Designing a small helical binder for an acidic face of a CHAD domain

How does a small protein grip a surface crowded with negative charge? The site on this target, a CHAD domain-containing protein from Bacteroidota, is mostly helical and rich in glutamate and aspartate, with leucines, tyrosines and histidines among them. Carboxylates are comfortable in water, so a binder that covers them has to compensate for the water it displaces.

The target sequence: MKAVSLKQLKDELTHKSAAELKELCLHLSKFKKENKELLTYLLFESHDEERYILSVKEHVDVLFTEINTKSYFYIRKSVRKILTLTKKYIRYSKKKETEVELLLHFCAKLKEFKPSIKRSPRLQNTFDRQIILIKKAISTLHEDLQYDYQLEIENLLET

The starting binder, 64 residues long: SSNMTPREEAEARRALLRGIRKAAEELGMTQDQYVAYLERTAPGEPLARAMIEVQRQLRERLQQ

Backbone model:
């Protein structure tokens, strides 16, 4: 059975009471973890995006400290997981500035990570691809922020 | 601050620039108008001083 259109959903939801809408939101939250996480962002985090960005950066920092460094196989696996989580947190916000901030932070942590990613072509490729995505996202931002972000990318690449 | 790395300073500067834009938009002002408003109404407030300085530095860079 196919889902009805978003227009049909909107029309039906318009006639629901506040209590009925609450129960629908709770049901969706129980159905899938990501729905619960998204609702958490919308209700508790979206009003202070700078705090959200900081909290995600702190979480990413902890995850990098937990990487098993016994081989580049384990390092690559962990880095991919961290990137997937980072992109999930970006998706909840849908703000391009949040995307740039979080991807830049990921790239900075990856570049400073020891042992060096330069010894792993796959990790270097992961880094390079995120830089490309960051540059594309920056081009959509307000001119004031574009200049500052371009400066940070230049500094990151020089090291 | 002596405790901040250059990257942390850049992150803080960008957060201030985003804050200026958001506040100006909510008040229906330009960013320069908002900073002038801060200079008039809260010149001694540390956050306002930081926003004023970041906007001034940005204008200097954009003129070049």
């Amino acid at each position: 059975m196919k889902a009805v259109s978003l227009k049909q959903l909107k029309d039906e939801l318009t006639h629901k009471s506040a209590a009925e809408l609450k129960e629908l939101c709770l049901h969706l939250s129980k159905f899938k973890k990501e729905n619960k996480e998204l609702l958490t962002y919308l209700l508790f985090e979206s009003h202070d995006e700078e705090r959200y960005i900081l909290s995600v950066k702190e979480h990413v920092d902890v995850l990098f400290t937990e990487i098993n460094t016994k081989s580049y196989f384990y390092i690559r696996k962990s880095v991919r997981k961290i990137l997937t989580l980072t992109k999930k947190y970006i998706r909840y916000s849908k703000k391009k500035e949040t995307e740039v901030e979080l991807l830049l932070h990921f790239c900075a942590k990856l570049k400073e990570f020891k042992p060096s990613i330069k010894r792993s072509p796959r990790l270097q490729n992961t880094f390079d691809r995120q830089i490309i995505l960051i540059k594309k996202a920056i081009s959509t931002l307000h001119e004031d922020l574009q200049y500052d972000y371009q400066l940070e990318i230049e500094n990151l690449l020089e090291t | 601050s002596s405790n901040m790395t250059p990257r942390e300073e850049a992150e803080a500067r960008r957060a201030l620039l985003r804050g200026i834009r958001k506040a100006a938009e909510e008040l229906g002002m330009t960013q320069d108008q908002y900073v002038a408003y801060l200079e008039r109404t809260a010149p001694g407030e540390p956050l306002a001083r930081a926003m004023i300085e970041v906007q001034r530095q940005l204008r200097e860079r954009l003129q070049q």

Every structure and verdict here comes from computation, with no experiment behind it.

At the start, the binder's first helix lays Arg13, Arg14 and Arg18 against the target's acids, while Gln31 on its second helix and Leu58 and Arg61 on its third reach the target's Asp144 and Tyr147. Each step mutates the incumbent, meaning the best binder so far. Mutated residues always belong to the binder.

Step 1. Carrying phenylalanine in place of Ala10 and glycine in place of Arg21, the binder is predicted to attach less firmly. In the first helix, Ala10 only grazes the target's Asp148 and Glu152, and Arg21 rests against the target's His142. The variant has no reliable placement, so its contacts are unknown. A bulky ring may fit poorly beside the acids, or glycine may loosen the helix while giving up the histidine contact. The starting design stays.

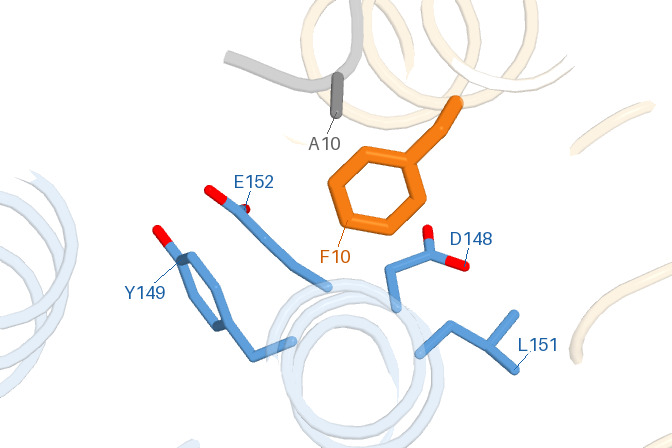
Phenylalanine in place of Ala10 near the target's Asp148, Tyr149 and Glu152, with the old side chain gray, the new one orange and target residues blue. Each close-up shows one of several predicted models, with close polar atoms joined by dashes; the discussion ignores those that don't recur across predictions.

Step 2. With phenylalanine in place of Arg18 and asparagine in place of Leu58, the binder appears in the model to bind far less tightly. Arg18 forms salt bridges with the target's Glu50 and Glu101, hydrogen-bonds to its Tyr149, and lies along its Glu97 and Leu145. Phenylalanine can supply neither the charge nor the hydrogen bond. Leu58, which covers the target's Asp144, changes too, and without a trustworthy model of the complex the blame cannot be divided. Neither mutation is kept.

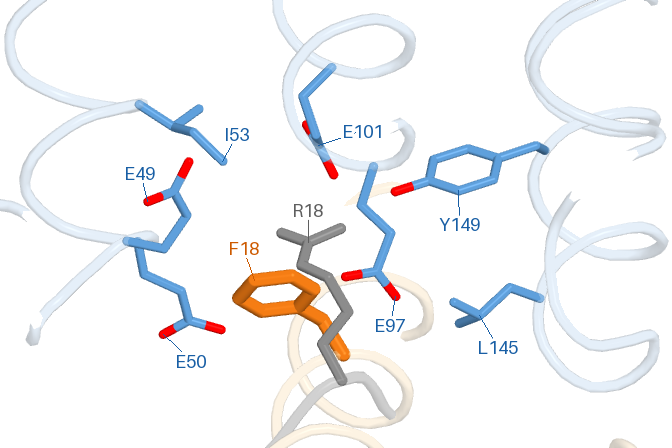
Phenylalanine in place of Arg18, among the target's Glu50, Glu97, Glu101 and Tyr149.

Step 3. Think of tyrosine in place of Arg13 and valine in place of Ala15 as roughly neutral for predicted binding. Tyr13 trades a salt bridge with the target's Asp148 for simple contact with it, while Val15 settles against the target's Glu50, which alanine only brushes. Either that salt bridge is dispensable here or the added contact offsets its loss. The incumbent stands.

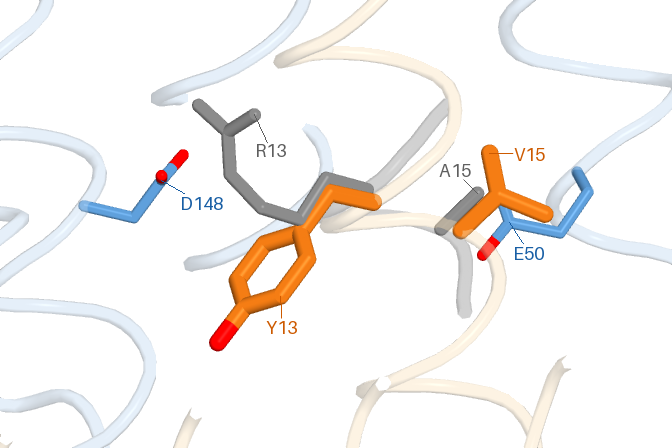
Tyrosine in place of Arg13 and valine in place of Ala15, with the target's Asp148 and Glu50.

Step 4. For glutamate in place of Arg18 and phenylalanine in place of Arg61, the direction of predicted binding is steeply downward. No dependable bound arrangement emerges. Glutamate would put a negative charge where Arg18 pairs with the target's Glu50 and Glu101, making repulsion a likely cause. The change at Arg61, which leans on the target's Tyr147, may also matter. Both are dropped.

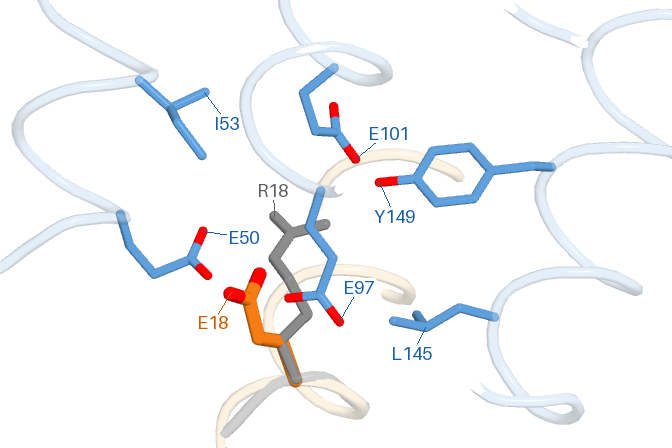
Glutamate in place of Arg18, laid onto the earlier design's pose near the target's Glu50, Glu97 and Glu101.

Step 5. Next to the incumbent, the variant with lysine in place of Arg18 and glutamine in place of Arg61 is predicted to bind worse. Its position on the target is uncertain. Lysine keeps the positive charge but is shorter and lacks arginine's flat guanidinium group, which can donate hydrogen bonds in several directions. Charge alone may not satisfy the target's Glu50, Glu101 and Tyr149, though Gln61 is also a suspect. The incumbent remains.

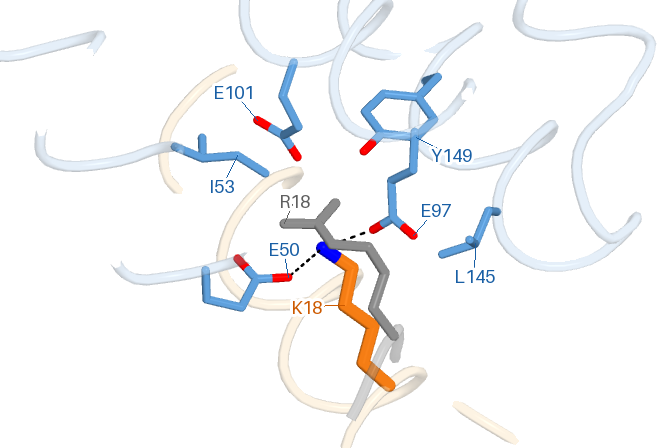
Lysine in place of Arg18, with the target's Glu50, Glu101, Leu145 and Tyr149.

Step 6. Carrying glutamine in place of Arg61 and arginine in place of Leu62, the binder is expected to attach with about equal firmness. Gln61 preserves the contact with the target's Tyr147. Arg62 forms salt bridges with the target's Glu143 and Asp144, which leucine scarcely reaches, yet there is no net gain and the pair is not kept. This points toward Lys18 as the trouble in step 5, unless Arg62 is masking a cost of Gln61.

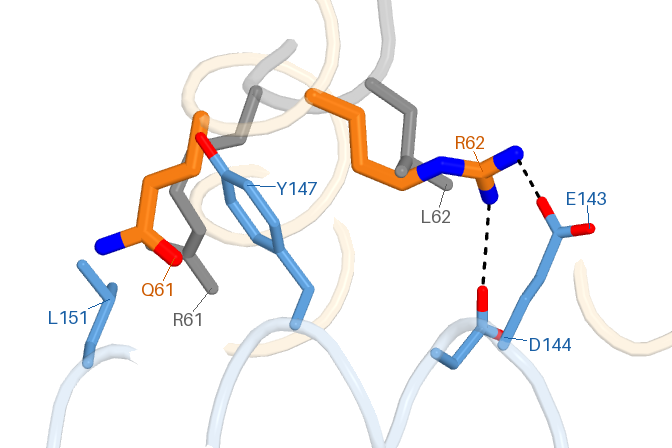
Arginine in place of Leu62 and glutamine in place of Arg61, beside the target's Glu143, Asp144 and Tyr147.

Step 7. With isoleucine in place of Arg21 and tyrosine in place of Leu58, the binder appears in the model to bind more tightly. Ile21 keeps the contact with the target's His142 and adds its Leu145, a natural partner for a nonpolar side chain. Tyr58 covers the target's Asp144 as leucine does, and the binder's Gln31 gains a hydrogen bond to His142. Closer contact around His142 and Leu145 may explain the gain, though neither mutation is tested alone. This variant becomes the incumbent.

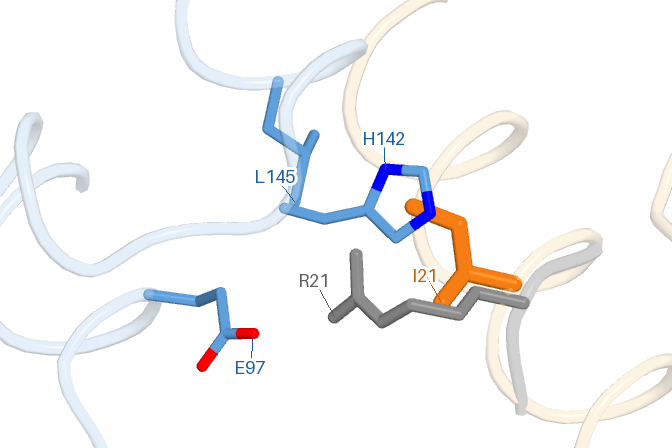
Isoleucine in place of Arg21, near the target's Glu97, His142 and Leu145.

Step 8. Think of tyrosine in place of Leu17 and methionine in place of Gln31 as a large downgrade to predicted binding. Leu17 sits against the target's Leu145, whereas Tyr17 instead touches and hydrogen-bonds to the target's Asp144. Met31 loses glutamine's hydrogen bonds to the target's His142 and Asp144 and hardly meets either. The new bond seems a poor exchange for a leucine pairing and a polar anchor, and both mutations are discarded.

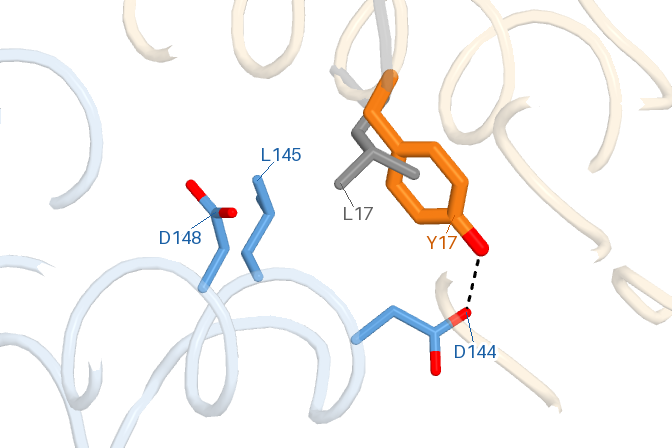
Tyrosine in place of Leu17, with the target's Asp144, Leu145 and Asp148.

Step 9. For threonine in place of Gln31, leucine in place of Tyr58 and tryptophan in place of Leu62, the direction of predicted binding is upward. Thr31 keeps the hydrogen bond to the target's Asp144, though not the one to His142. The restored Leu58 touches the target's Asp144, Tyr147 and Asp148, and Trp62 spreads across its Glu143 and Tyr147, where leucine has no lasting contact. Elsewhere the binder's Gln55 bonds to Asp144, its Arg18 pairs with the target's Glu97, and its Leu17 shifts from Leu145 to Asp148. The broad tryptophan ring is a plausible contributor, but credit belongs to the set, which is carried forward.

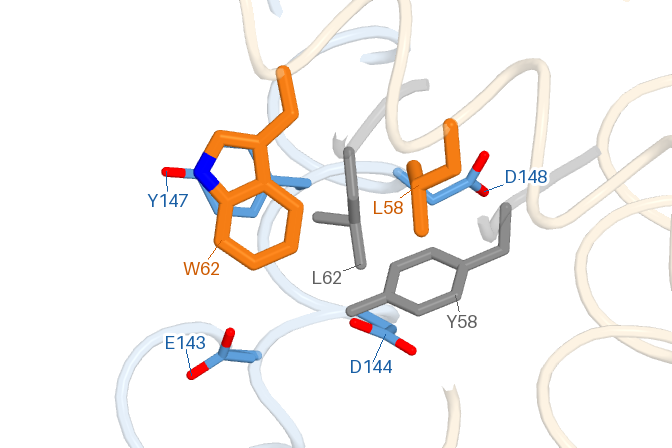
Leucine in place of Tyr58 and tryptophan in place of Leu62, with the target's Glu143, Asp144, Tyr147 and Asp148.

Step 10. Next to the incumbent, the variant with tyrosine in place of Arg7 and arginine in place of Ile21 is predicted to bind better. Arg7, early in the first helix, hydrogen-bonds to the target's His105 and touches its Ala108, but sits near its positive Lys109. Tyr7 keeps the useful contacts, lies against His105 and removes the like-charge pairing. The returning Arg21 still covers the target's His142 and Leu145 and takes over the salt bridge to its Glu97 from the binder's Arg18. Both changes plausibly match the local charge better, and both are kept.

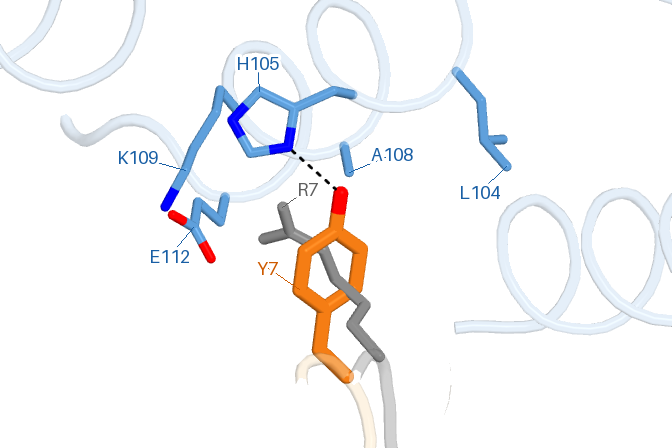
Tyrosine in place of Arg7, near the target's His105, Ala108 and Lys109.

Step 11. Carrying lysine in place of Leu17 and asparagine in place of Arg59, the binder is expected to attach much less firmly. Lys17 gains a salt bridge to the target's Asp148, but the binder's Arg13 loses its bridges to that residue and to the target's Glu152. Asn59 gives up arginine's bridge to the target's Asp144, and the binder's Thr31 lets go of Asp144 too. The added charge may simply displace an existing partner. The incumbent holds.

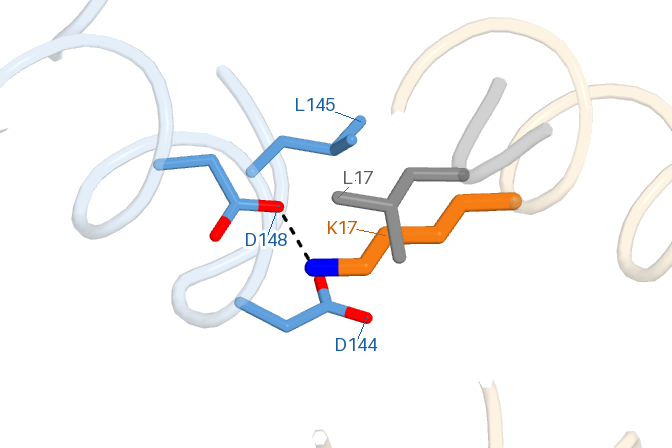
Lysine in place of Leu17, with the target's Asp144, Leu145 and Asp148.

Step 12. With methionine in place of Arg14 and asparagine in place of Leu58, the binder appears in the model to bind far less tightly. Met14 escapes the target's like-charged Lys57 and touches its Leu145, Asp148 and Tyr149, but forfeits salt bridges to its Glu101 and Glu152. Asn58 loses leucine's contact with the target's Tyr147 and only skims its Asp144, while the binder's Gln55 and Arg61 lose their hydrogen bonds to those residues. Both helices seem to lose their hold, and neither mutation survives.

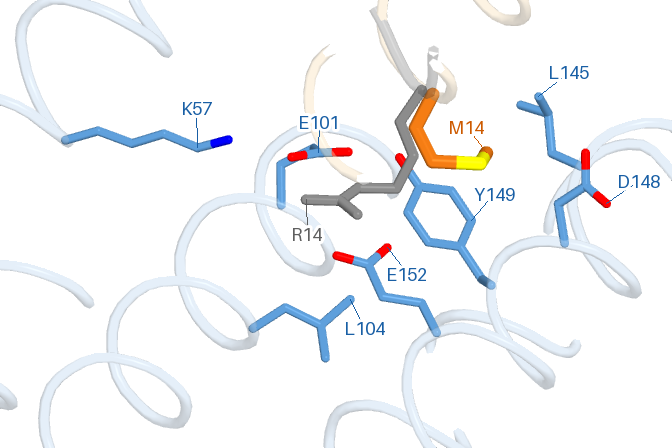
Methionine in place of Arg14, among the target's Lys57, Glu101, Tyr149 and Glu152.

Step 13. Think of alanine in place of Arg13 and serine in place of Arg18 as a severe downgrade to predicted binding. The variant cannot be placed with confidence. These short, neutral side chains could not replace Arg13's salt bridges to the target's Asp148 and Glu152, or Arg18's to its Glu50 and Glu101. Steps 2 through 5 make position 18 the stronger suspect. The incumbent stays.

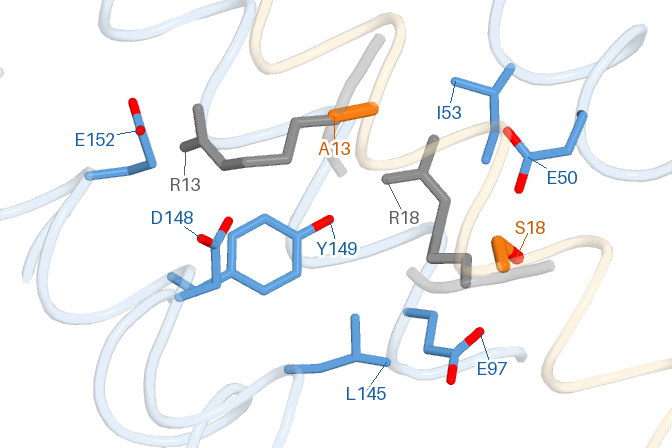
Serine in place of Arg18 and alanine in place of Arg13, laid onto the earlier design's pose near the target's Glu50, Asp148, Tyr149 and Glu152.

Step 14. For asparagine in place of Arg13 and glycine in place of Arg59, the direction of predicted binding is sharply downward. The model finds no convincing fit. The mutations remove charged partners for the target's Asp148, Glu152 and Asp144, and glycine may weaken the third helix. Since step 3 tolerates tyrosine at position 13, losing that arginine need not be the main cause. Both are set aside.

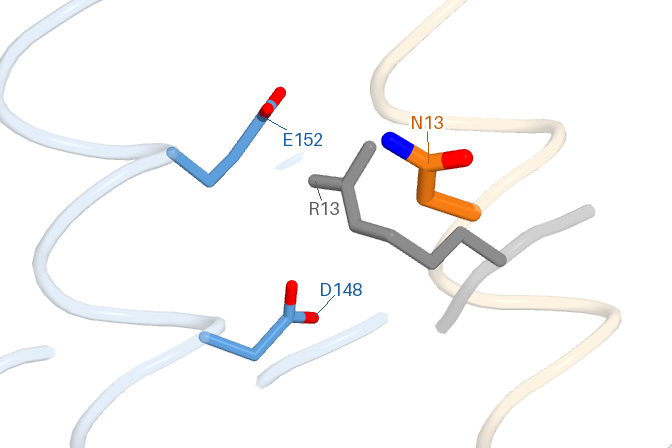
Asparagine in place of Arg13, with the target's Asp148 and Glu152.

Step 15. Next to the incumbent, the variant with histidine in place of Leu17 and aspartate in place of Thr31 is predicted to bind far worse, and it is not kept. With no credible complex to inspect, the reasons are inferred. Asp31 would face the target's Asp144, turning threonine's hydrogen bond into likely repulsion, and histidine may fit poorly where leucine meets the target's Asp148.

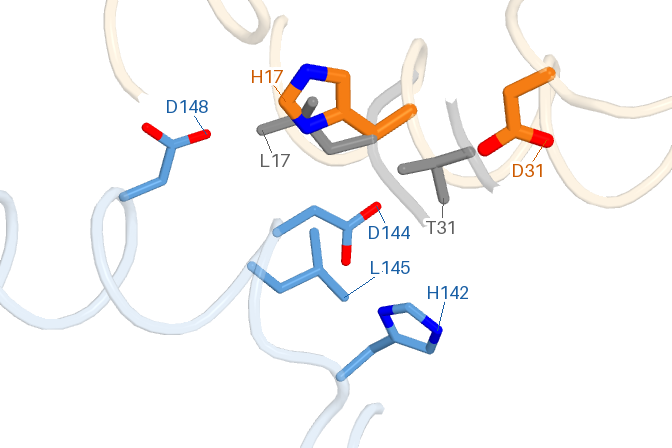
Histidine in place of Leu17 and aspartate in place of Thr31, near the target's His142, Asp144 and Asp148.

Step 16. Carrying aspartate in place of Ala15, methionine in place of Leu58 and glutamate in place of Arg61, the binder is expected to attach much less firmly. Its placement is unresolved. Asp15 would bring negative charge toward the target's Glu50, and Glu61 would reverse the charge that pairs with the target's Asp148. Repulsion is a reasonable guess, while the effect of methionine over the target's Asp144 and Tyr147 cannot be separated out. The incumbent is unchanged.

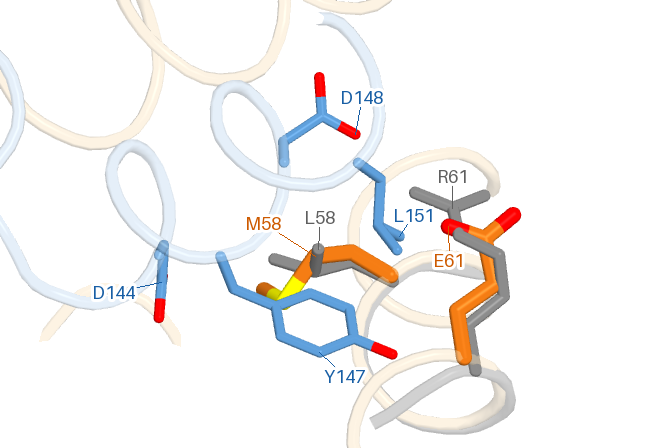
Glutamate in place of Arg61 and methionine in place of Leu58, laid onto the earlier design's pose beside the target's Asp144, Tyr147 and Asp148.

The best design overall is the one from step 10: SSNMTPYEEAEARRALLRGIRKAAEELGMTTDQYVAYLERTAPGEPLARAMIEVQRQLRERWQQ

It has a confidently modelled interface and is predicted to bind far better than the start. Only Tyr7, Thr31 and Trp62 differ from the starting sequence, because both mutations from step 7 revert along the way.

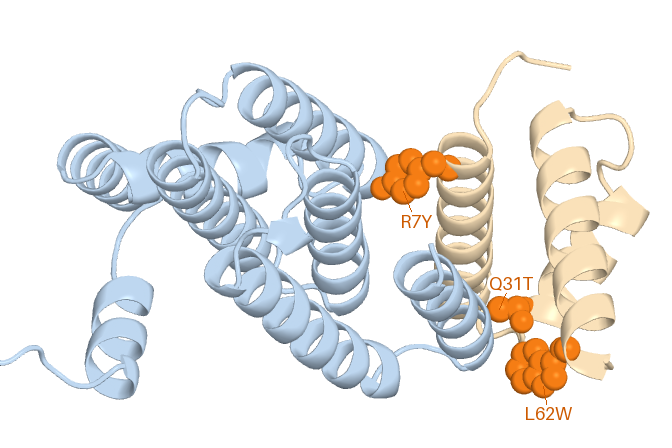
The whole final complex, with the target pale blue, the binder pale orange and side chains that differ from the start as orange spheres.

What does this target want? The predictions favor a first helix that meets its acids with arginine: Arg18 toward the target's Glu50 and Glu101, Arg14 toward its Glu101 and Glu152, and Arg21 toward its Glu97, His142 and Leu145. Every variant that replaces the binder's Arg18 or Leu17 fares worse, though always alongside another mutation. Arg13 looks more negotiable. Near the target's His105 and Lys109, an uncharged aromatic such as the binder's Tyr7 is favored.

Around the target's Asp144, the predictions favor hydrogen-bond donors and positive charge, supplied by the binder's Thr31, Gln55 and Arg59. Over the target's Tyr147 they favor substantial side chains, namely the binder's Leu58, Arg61 and Trp62. They disfavor variants with acids at binder positions 15, 18, 31 or 61, asparagine at 58, or glycine at helical contact positions. An extra salt bridge is no guarantee of better predicted binding, especially when existing contacts are lost to make it.